# Side-chain replacements in a minibinder against a Nocardia oxidoreductase

A phenylalanine on a target helix stood out at the binding site, where several side chains of the starting binder gathered around its ring. The target was an LLM class flavin-dependent oxidoreductase from Nocardia, and the binder was a helical miniprotein of 89 residues. All structures and binding effects described here were predicted computationally, and none was measured.

Target sequence: MRDARPIALGWVHPESSCPDWDVARVRRLAERLGYRLVWAPEVGLIPLADQVRAAGADTVIAPTTEHFDFLTLNSVMSVADVEIVNPRVSFSRWATGSQPERDR

Starting binder sequence: PTEEERKLIEAEKTAKQLKRMAKLFVEATREAKKAGESPEVKRKRIKNYKEIQKIYLENFARKTDNKELIEEAREAIEKAKKELAELEQ

The two are predicted to dock like this:
């Protein structure tokens, strides 16, 4: 069976106090939303938005907003949706595909 | 630095970051409006920014007992919310 599900990038901050729990809850949400989950590398030398692009991910899933500083969150939202487990919120990316090109 | 000094340094840094966030969200909304962002996308952007501001301010208020820094961040966020409301029209 071919896995045609869209890709989500899982993100858990390296300083998480409960990394196993955070990983588990990100996996559970990815499963519920129908994503194929890949993980951001542990070493955060590459900006998260660039990791999203490299993975071909449509969405970033994280346990709470505290796993982002706000600049990182805002930059990720230029390239992907963001799904947060707790509180359960969704942030739509800035550039939607709902507007067709007018010069056609 | 002492534990008390470290806590104050972190609180000052966080308050400054929240104030910067509030200003940047207004600026980003203005730039998106100039670039022709549709009303539906603009409304979503503003809703997202307000929710992000709320969550980050609440987290800050739980983690620090410095009322003056919390109020400074709150005032900057309230100002930004008013500016975002004006841009929503």
């Amino acid at each position: 069976m071919r896995d045609a599900r869209p890709i989500a990038l899982g993100w858990v901050h390296p300083e998480s106090s409960c990394p196993d729990w955070d990983v588990a809850r990100v996996r559970r949400l990815a499963e519920r939303l129908g994503y194929r989950l890949v993980w951001a590398p542990e070493v955060g030398l590459i900006p998260l938005a660039d990791q999203v692009r490299a993975a071909g991910a449509d969405t970033v899933i994280a346990p709470t907003t505290e796993h982002f500083d706000f600049l990182t969150l805002n930059s990720v939202m230029s390239v992907a949706d963001v799904e947060i487990v707790n509180p359960r919120v969704s942030f739509s990316r800035w550039a939607t595909g709902s507007q067709p090109e007018r010069d056609r | 630095p002492t534990e008390e000094e470290r806590k104050l340094i972190e609180a000052e840094k966080t308050a400054k970051q929240l104030k910067r966030m509030a200003k940047l969200f207004v600026e980003a909304t203005r730039e998106a409006k100039k670039a022709g962002e549709s009303p539906e996308v603009k409304r979503k952007r503003i809703k997202n920014y307000k929710e992000i501001q709320k969550i980050y301010l609440e987290n800050f208020a739980r983690k620090t007992d410095n009322k003056e820094l919390i109020e400074e961040a709150r005032e900057a966020i309230e100002k930004a919310k008013k500016e975002l409301a004006e841009l929503e029209q």

Binder helix 1 lay against target Phe70, Leu71 and Asn74. Binder helix 2 ran from target Trp94, past Met77 and Phe91, to Thr65 and Glu66. Each candidate carried replacements in the current lead, the best binder up to that point, which was initially the starting design.

## 1. Positions 21 and 59

Tryptophan in place of Met21, with histidine in place of Asn59, was predicted to be severely damaging. Met21 had rested on target Phe70, and Asn59 had hydrogen-bonded to target Glu66. The candidate could not be placed reliably on the target and was dropped. Crowding by either larger side chain was a possible cause.

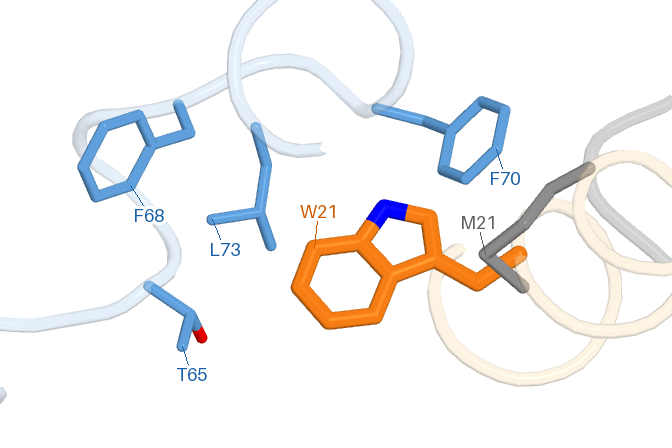
Tryptophan in place of Met21 near target Phe68, Phe70 and Leu73, with the old side chain gray, the new one orange and target residues blue. Dashes in these pictures mark polar contacts in a single prediction; the discussion ignores those that don't recur across predictions.

## 2. Positions 20 and 24

Lysine in place of Arg20 and phenylalanine in place of Leu24 were predicted to be highly advantageous. Position 20 stayed against target Phe70. Phe24 kept the leucine's contacts with target Phe70 and Leu71 and extended to Asn74, while binder Phe25 also met target Phe70. The aromatic ring plausibly covered this helix more fully, although it was not tested alone. This candidate became the current lead.

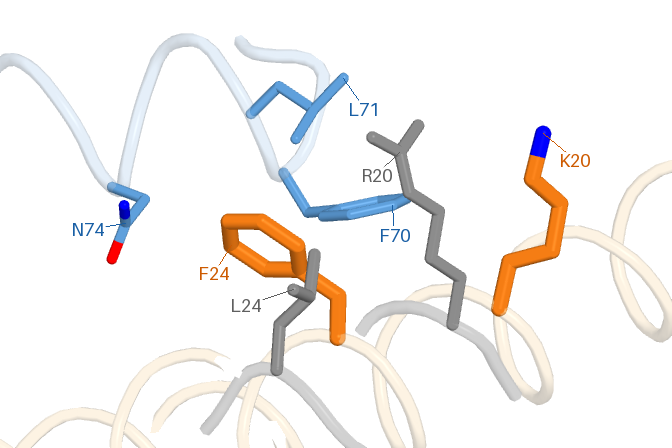
Phenylalanine in place of Leu24 and lysine in place of Arg20, beside target Phe70, Leu71 and Asn74.

## 3. Positions 37 and 63

Aspartate in place of Glu37 and phenylalanine in place of Lys63 were predicted to be tolerated, without a gain, and were not kept. A glancing contact with target Trp94 disappeared, as did the salt bridge from Lys63 to target Glu66. That charge pair therefore appeared dispensable.

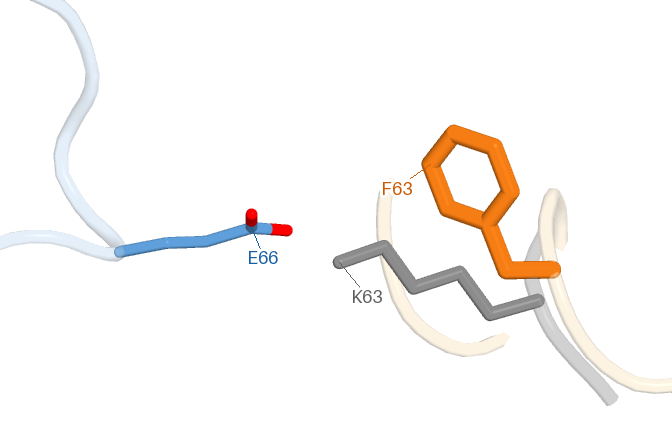
Phenylalanine in place of Lys63, with target Glu66.

## 4. Positions 20 and 51

With arginine in place of Lys20 and methionine in place of Glu51, predicted binding was essentially unchanged, and the current lead stood. Arg20 only grazed target Phe70, while Met51 lay on target Phe91 as the glutamate had. Tolerance of the returning arginine suggested that Phe24 had mattered more in candidate 2.

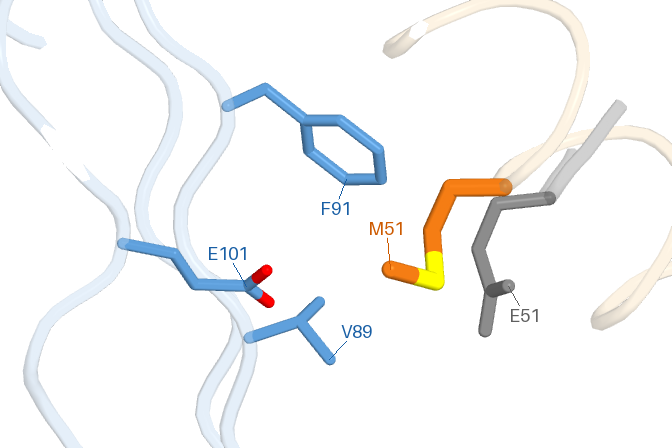
Methionine in place of Glu51, near target Val89 and Phe91.

## 5. Positions 24 and 51

Tyrosine in place of Phe24, paired with arginine in place of Glu51, was predicted to be damaging. Both kept the earlier packing and added hydrogen bonds, Tyr24 to target Asn74 and Arg51 to the backbone of target Ser90. These bonds may not have repaid the cost of stripping water from polar groups. Neither replacement was retained.

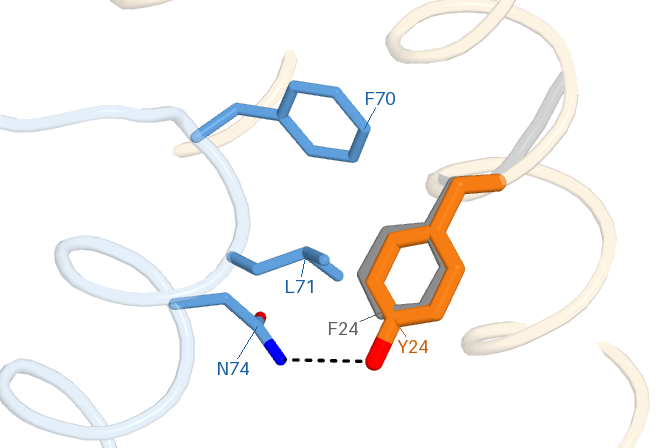
Tyrosine in place of Phe24, with target Phe70, Leu71 and Asn74.

## 6. Positions 52 and 85

Methionine in place of Ile52 and asparagine in place of Ala85 were predicted to be neutral and were not adopted. Met52 kept the contacts with target Leu73, Met77 and Phe91 and reached Phe70. Binder Phe25 lost its contact with that ring, so one contact may simply have offset another. Binder Asn59 gained a hydrogen bond to target Thr65, and position 85 stayed off the interface.

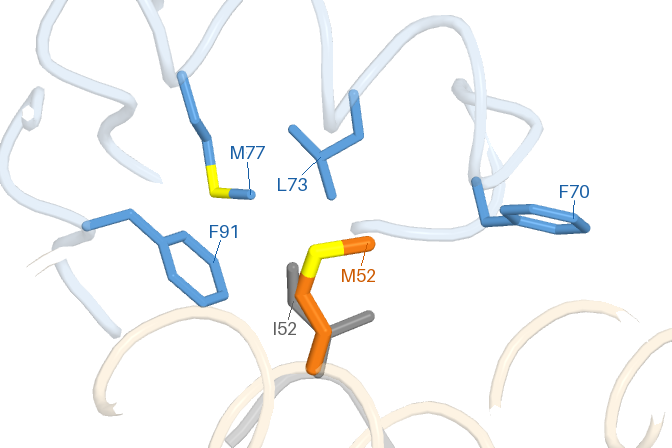
Methionine in place of Ile52, among target Phe70, Leu73, Met77 and Phe91.

## 7. Positions 37, 45, 48 and 51

This candidate combined lysine in place of Glu37, histidine in place of Arg45, aspartate in place of Asn48 and isoleucine in place of Glu51. The set was predicted to be severely damaging and was discarded, with no dependable binding arrangement. Arg45 had lain on target Trp94, and Asn48 had hydrogen-bonded to the backbone of target Ser92 beside Met77 and Phe91. A charged aspartate might suit those nonpolar neighbours poorly, but its effect was not isolated.

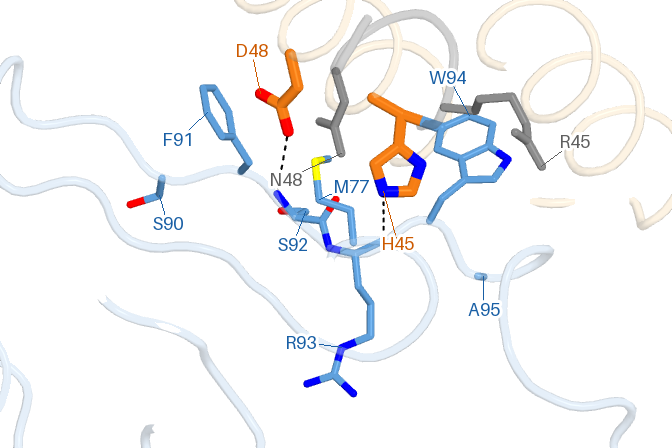
Aspartate in place of Asn48 and histidine in place of Arg45, with target Met77, Phe91, Ser92 and Trp94.

## 8. Positions 17 and 41

Glutamate in place of Gln17 and serine in place of Val41 were predicted to be strongly damaging, leaving the current lead unchanged. Glu17 sat near the like charge of target Asp69, and Ser41 exchanged packing on target Trp94 for faint contact with Ala95 and Ser98. The binder shifted, separating its Lys20 from target Phe70 and its Lys44 and Arg45 from target Trp94. New contacts, including a salt bridge from binder Arg62 to target Glu66, apparently did not compensate.

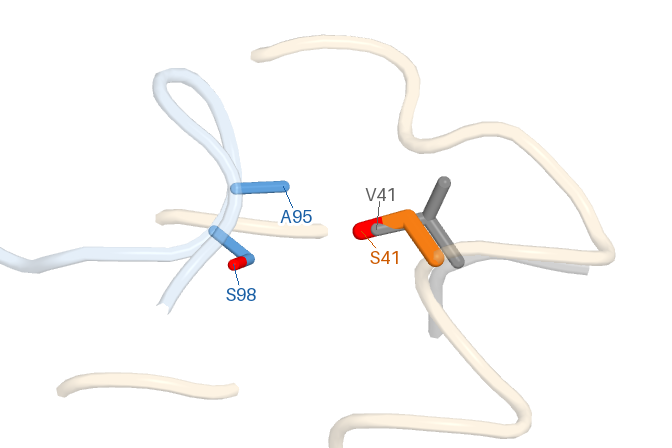
Serine in place of Val41 near target Ala95 and Ser98, with the old binder superimposed on the new pose.

## 9. Positions 45, 49, 55 and 63

Tryptophan in place of Arg45, leucine in place of Tyr49, valine in place of Ile55 and arginine in place of Lys63 were together predicted to be highly damaging. No convincing complex emerged, and the set was dropped. Leucine could not reproduce the hydrogen bond from Tyr49 to target Asn74, and valine offered less bulk toward target Thr65 and Val89. Either loss may have contributed.

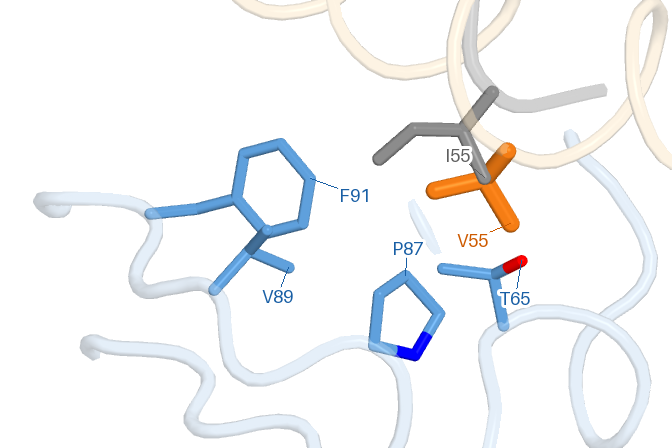
Valine in place of Ile55, overlaid on the earlier pose near target Thr65, Pro87, Val89 and Phe91.

## 10. Positions 9, 20, 30 and 51

Leucine in place of Ile9, arginine in place of Lys20, lysine in place of Arg30 and methionine in place of Glu51 were predicted to be tolerated. Positions 9 and 30 made no lasting target contact, while positions 20 and 51 still met target Phe70 and Phe91, respectively. With the interface little altered, the current lead remained.

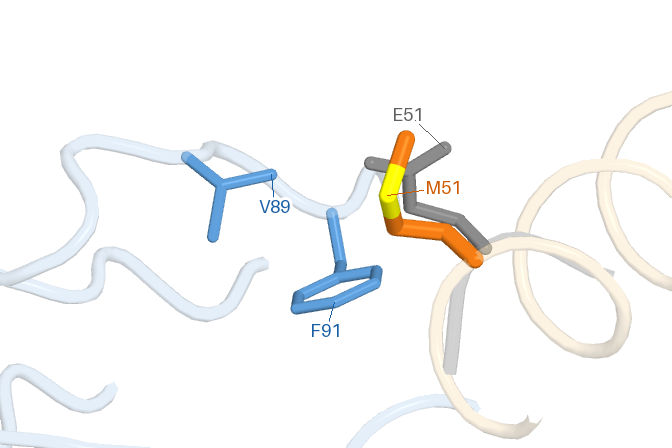
Methionine in place of Glu51, beside target Val89 and Phe91.

## 11. Positions 52 and 61

Methionine in place of Ile52, now with lysine in place of Ala61, left predicted binding about the same, and neither was kept. Met52 again gained target Phe70 as binder Phe25 lost it, and Lys61 did not engage the target. Added contacts from binder Glu51 to target Val89 and from binder Asn59 to target Thr65 brought no evident benefit.

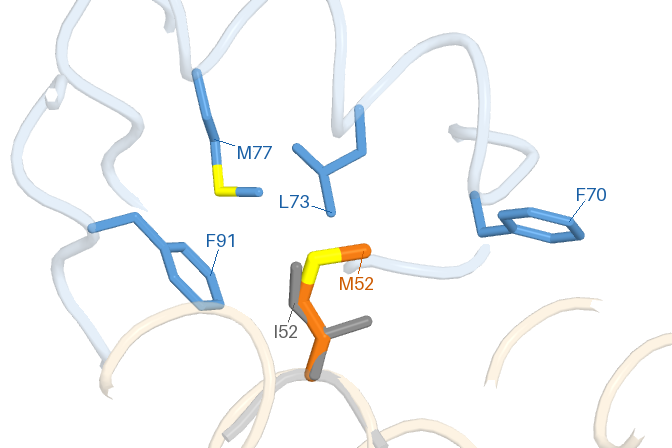
Methionine in place of Ile52, with target Phe70, Leu73, Met77 and Phe91.

## 12. Positions 41, 48, 49 and 59

The replacements were tyrosine in place of Val41, tyrosine in place of Asn48, threonine in place of Tyr49 and aspartate in place of Asn59. They were predicted to be severely damaging and were rejected, with the binder's position left uncertain. Asn48 had hydrogen-bonded to the target Ser92 backbone, and Tyr49 to target Asn74. Enlarging one side chain and shortening the other could have disrupted both bonds.

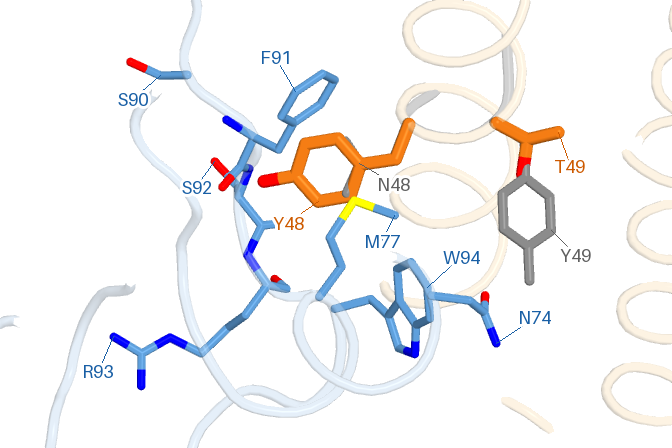
Tyrosine in place of Asn48 and threonine in place of Tyr49, overlaid on the earlier pose with target Asn74, Met77, Ser92 and Trp94.

## 13. Positions 51 and 55

Methionine in place of Glu51 and leucine in place of Ile55 were predicted to be advantageous, and both entered the current lead. Met51 stayed on target Phe91, position 55 moved from target Thr65 and Val89 to Pro87 and Phe91, and binder Tyr56 gained target Phe70. Because earlier candidates with Met51 had been neutral, the different branching of leucine probably helped, alone or together with the methionine.

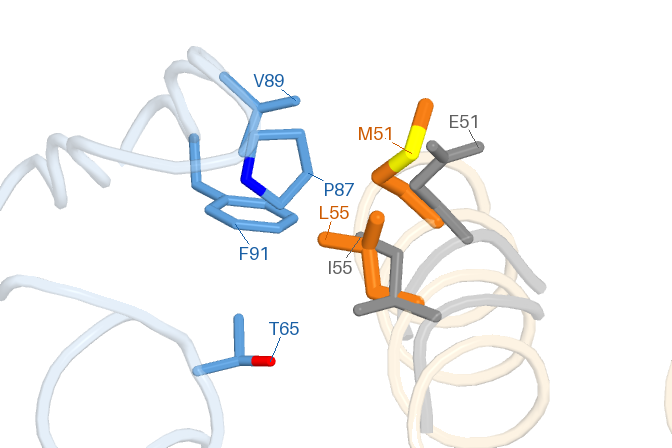
Leucine in place of Ile55 and methionine in place of Glu51, with target Thr65, Pro87, Val89 and Phe91.

## 14. Positions 43, 55, 56 and 62

Histidine in place of Arg43, phenylalanine in place of Leu55, proline in place of Tyr56 and tryptophan in place of Arg62 were predicted to be highly damaging. The candidate lacked a reliable fit and was set aside. Tyr56 had hydrogen-bonded to the backbone of target Thr65 and Phe68, and Arg62 had paired with target Glu66. The new side chains could not preserve these interactions, and proline may also have distorted binder helix 2.

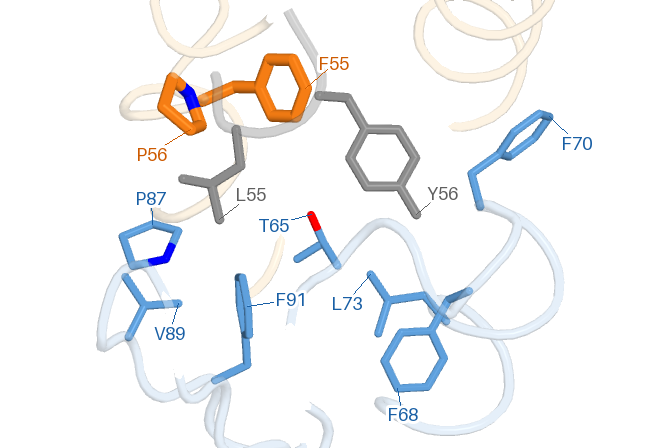
Phenylalanine in place of Leu55 and proline in place of Tyr56, overlaid on the earlier pose near target Thr65, Phe68, Pro87 and Phe91.

## 15. Positions 20 and 41

Arginine in place of Lys20 with serine in place of Val41 was predicted to be strongly damaging and was not carried forward. The two positions lost their respective contacts with target Phe70 and Trp94. The binder also moved, parting its Phe24 from target Leu71 and its Lys44 from target Trp94, and breaking the hydrogen bond from its Tyr49 to target Asn74. This wider loosening likely accounted for the decline.

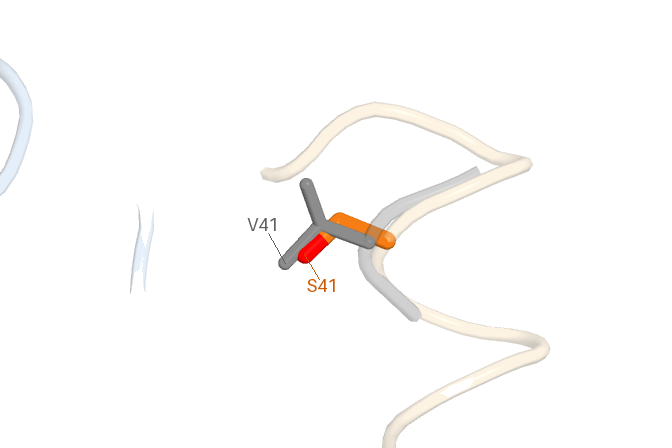
Serine in place of Val41, with the old binder superimposed on the new pose and no target residue near enough to show.

## 16. Positions 45 and 56

Proline in place of Arg45 and glutamine in place of Tyr56 were predicted to be severely damaging. Arg45 had contacted target Trp94, while Tyr56 had combined backbone hydrogen bonds with packing on target Thr65 and Phe70. No trustworthy placement was found, perhaps because of helix strain from proline or loss of the aromatic ring. The current lead was retained.

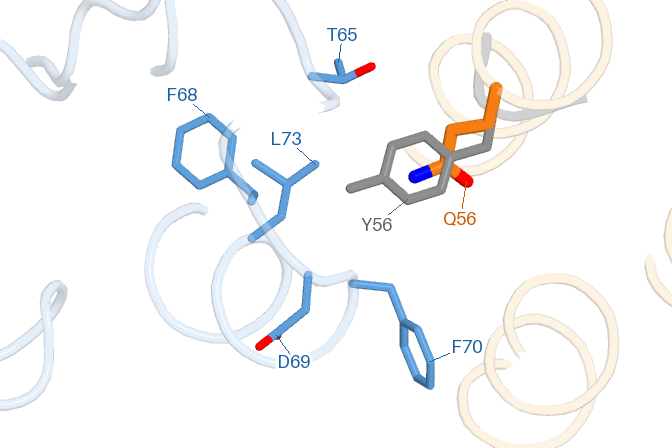
Glutamine in place of Tyr56, overlaid on the earlier pose beside target Thr65, Phe68 and Phe70.

## 17. Positions 17, 20, 41 and 85

Glutamate in place of Gln17, arginine in place of Lys20, serine in place of Val41 and asparagine in place of Ala85 were together predicted to be advantageous. All four passed into the current lead. Glu17 settled against target Phe70, which Arg20 only brushed. Ser41 left target Trp94 to rest on Ala95 and hydrogen-bond to its backbone, while Asn85 had no stable target contact.

The new bond may have helped. However, Ser41 had also been present in candidates 8 and 15, where the binder shifted, and the contacts did not explain why this combination behaved differently.

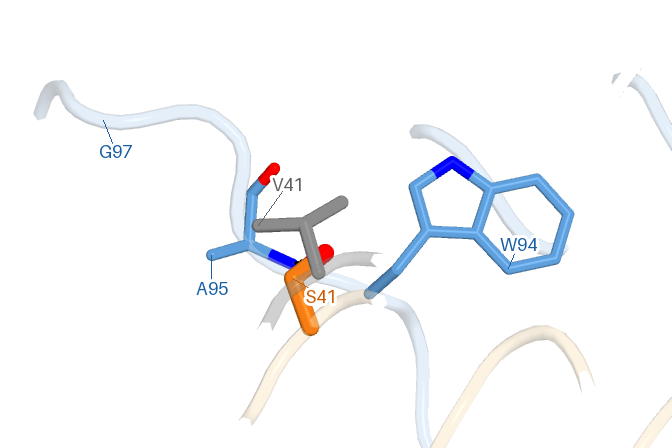
Serine in place of Val41, with target Trp94, Ala95 and Gly97.

## 18. Positions 41, 49, 55 and 56

Methionine in place of Ser41, methionine in place of Tyr49, serine in place of Leu55 and isoleucine in place of Tyr56 were predicted to be highly damaging. The set removed the hydroxyl-bearing side chains that had bonded to target Ala95, Asn74, Thr65 and Phe68, along with the leucine on target Pro87. These combined losses plausibly explained the lack of a well-defined complex, and the candidate was discarded.

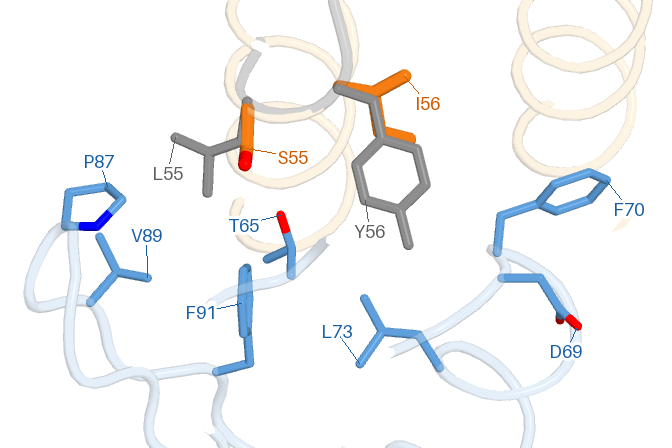
Isoleucine in place of Tyr56 and serine in place of Leu55, overlaid on the earlier pose near target Thr65, Phe70 and Pro87.

## 19. Positions 48 and 51

Valine in place of Asn48 and leucine in place of Met51 were predicted to be strongly damaging and were not adopted. Val48 touched target Met77, Phe91 and Trp94 but lacked the hydrogen bond to the Ser92 backbone. Leu51 kept target Phe91 and added Val89, while binder Ile52 lost target Met77. The extra nonpolar contact apparently could not offset these losses, although neither replacement was tested alone.

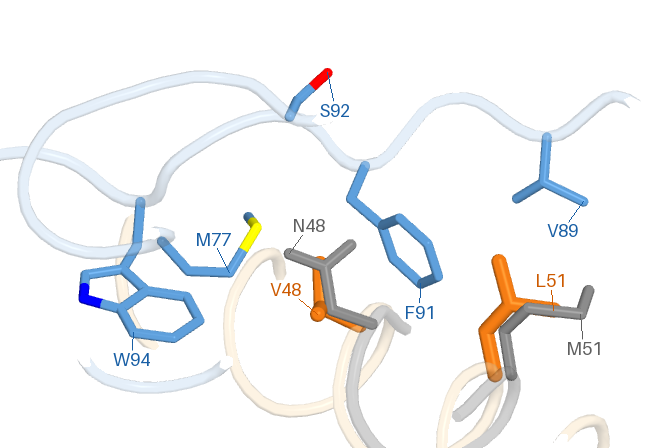
Valine in place of Asn48 and leucine in place of Met51, with target Met77, Val89, Phe91, Ser92 and Trp94.

## The final design and what the target favored

Candidate 17 was the best overall, with a confidently modelled interface and far better predicted binding than the start. It differed from the start by Glu17, Phe24, Ser41, Met51, Leu55 and Asn85, position 20 having returned to arginine.

Final binder sequence: PTEEERKLIEAEKTAKELKRMAKFFVEATREAKKAGESPESKRKRIKNYKMIQKLYLENFARKTDNKELIEEAREAIEKAKKELNELEQ

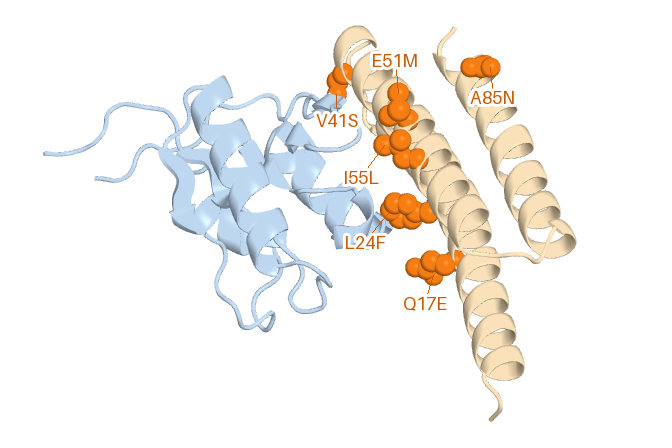
The final complex, with the target pale blue, the binder pale orange and side chains that differ from the start as orange spheres.

The predictions favored nonpolar cover over two neighbouring target surfaces. Binder Met21, Phe24 and Phe25 gathered on target Phe70, with phenylalanine the apparent preference at position 24. Binder Met51, Ile52 and Leu55 covered the patch formed by target Leu73, Met77, Pro87 and Phe91. Position 52 also accepted methionine, and the salt bridge from binder Lys63 appeared optional.

They also favored retaining side chains that both packed and hydrogen-bonded: binder Asn48 at the target Ser92 backbone, binder Tyr49 at target Asn74, and binder Tyr56 at the target Thr65 and Phe68 backbone. Every candidate that replaced one of these, or binder Arg45 on target Trp94, was predicted to bind far worse, though always with other replacements present. Serine at binder position 41 was favored in only one combination.

On this evidence, the predictions favored keeping those anchors and adjusting the nonpolar side chains around them, while avoiding proline in helix 2, changes that displaced the binder from target Phe70 and Trp94, and extra packing gained at the expense of the hydrogen bond from Asn48.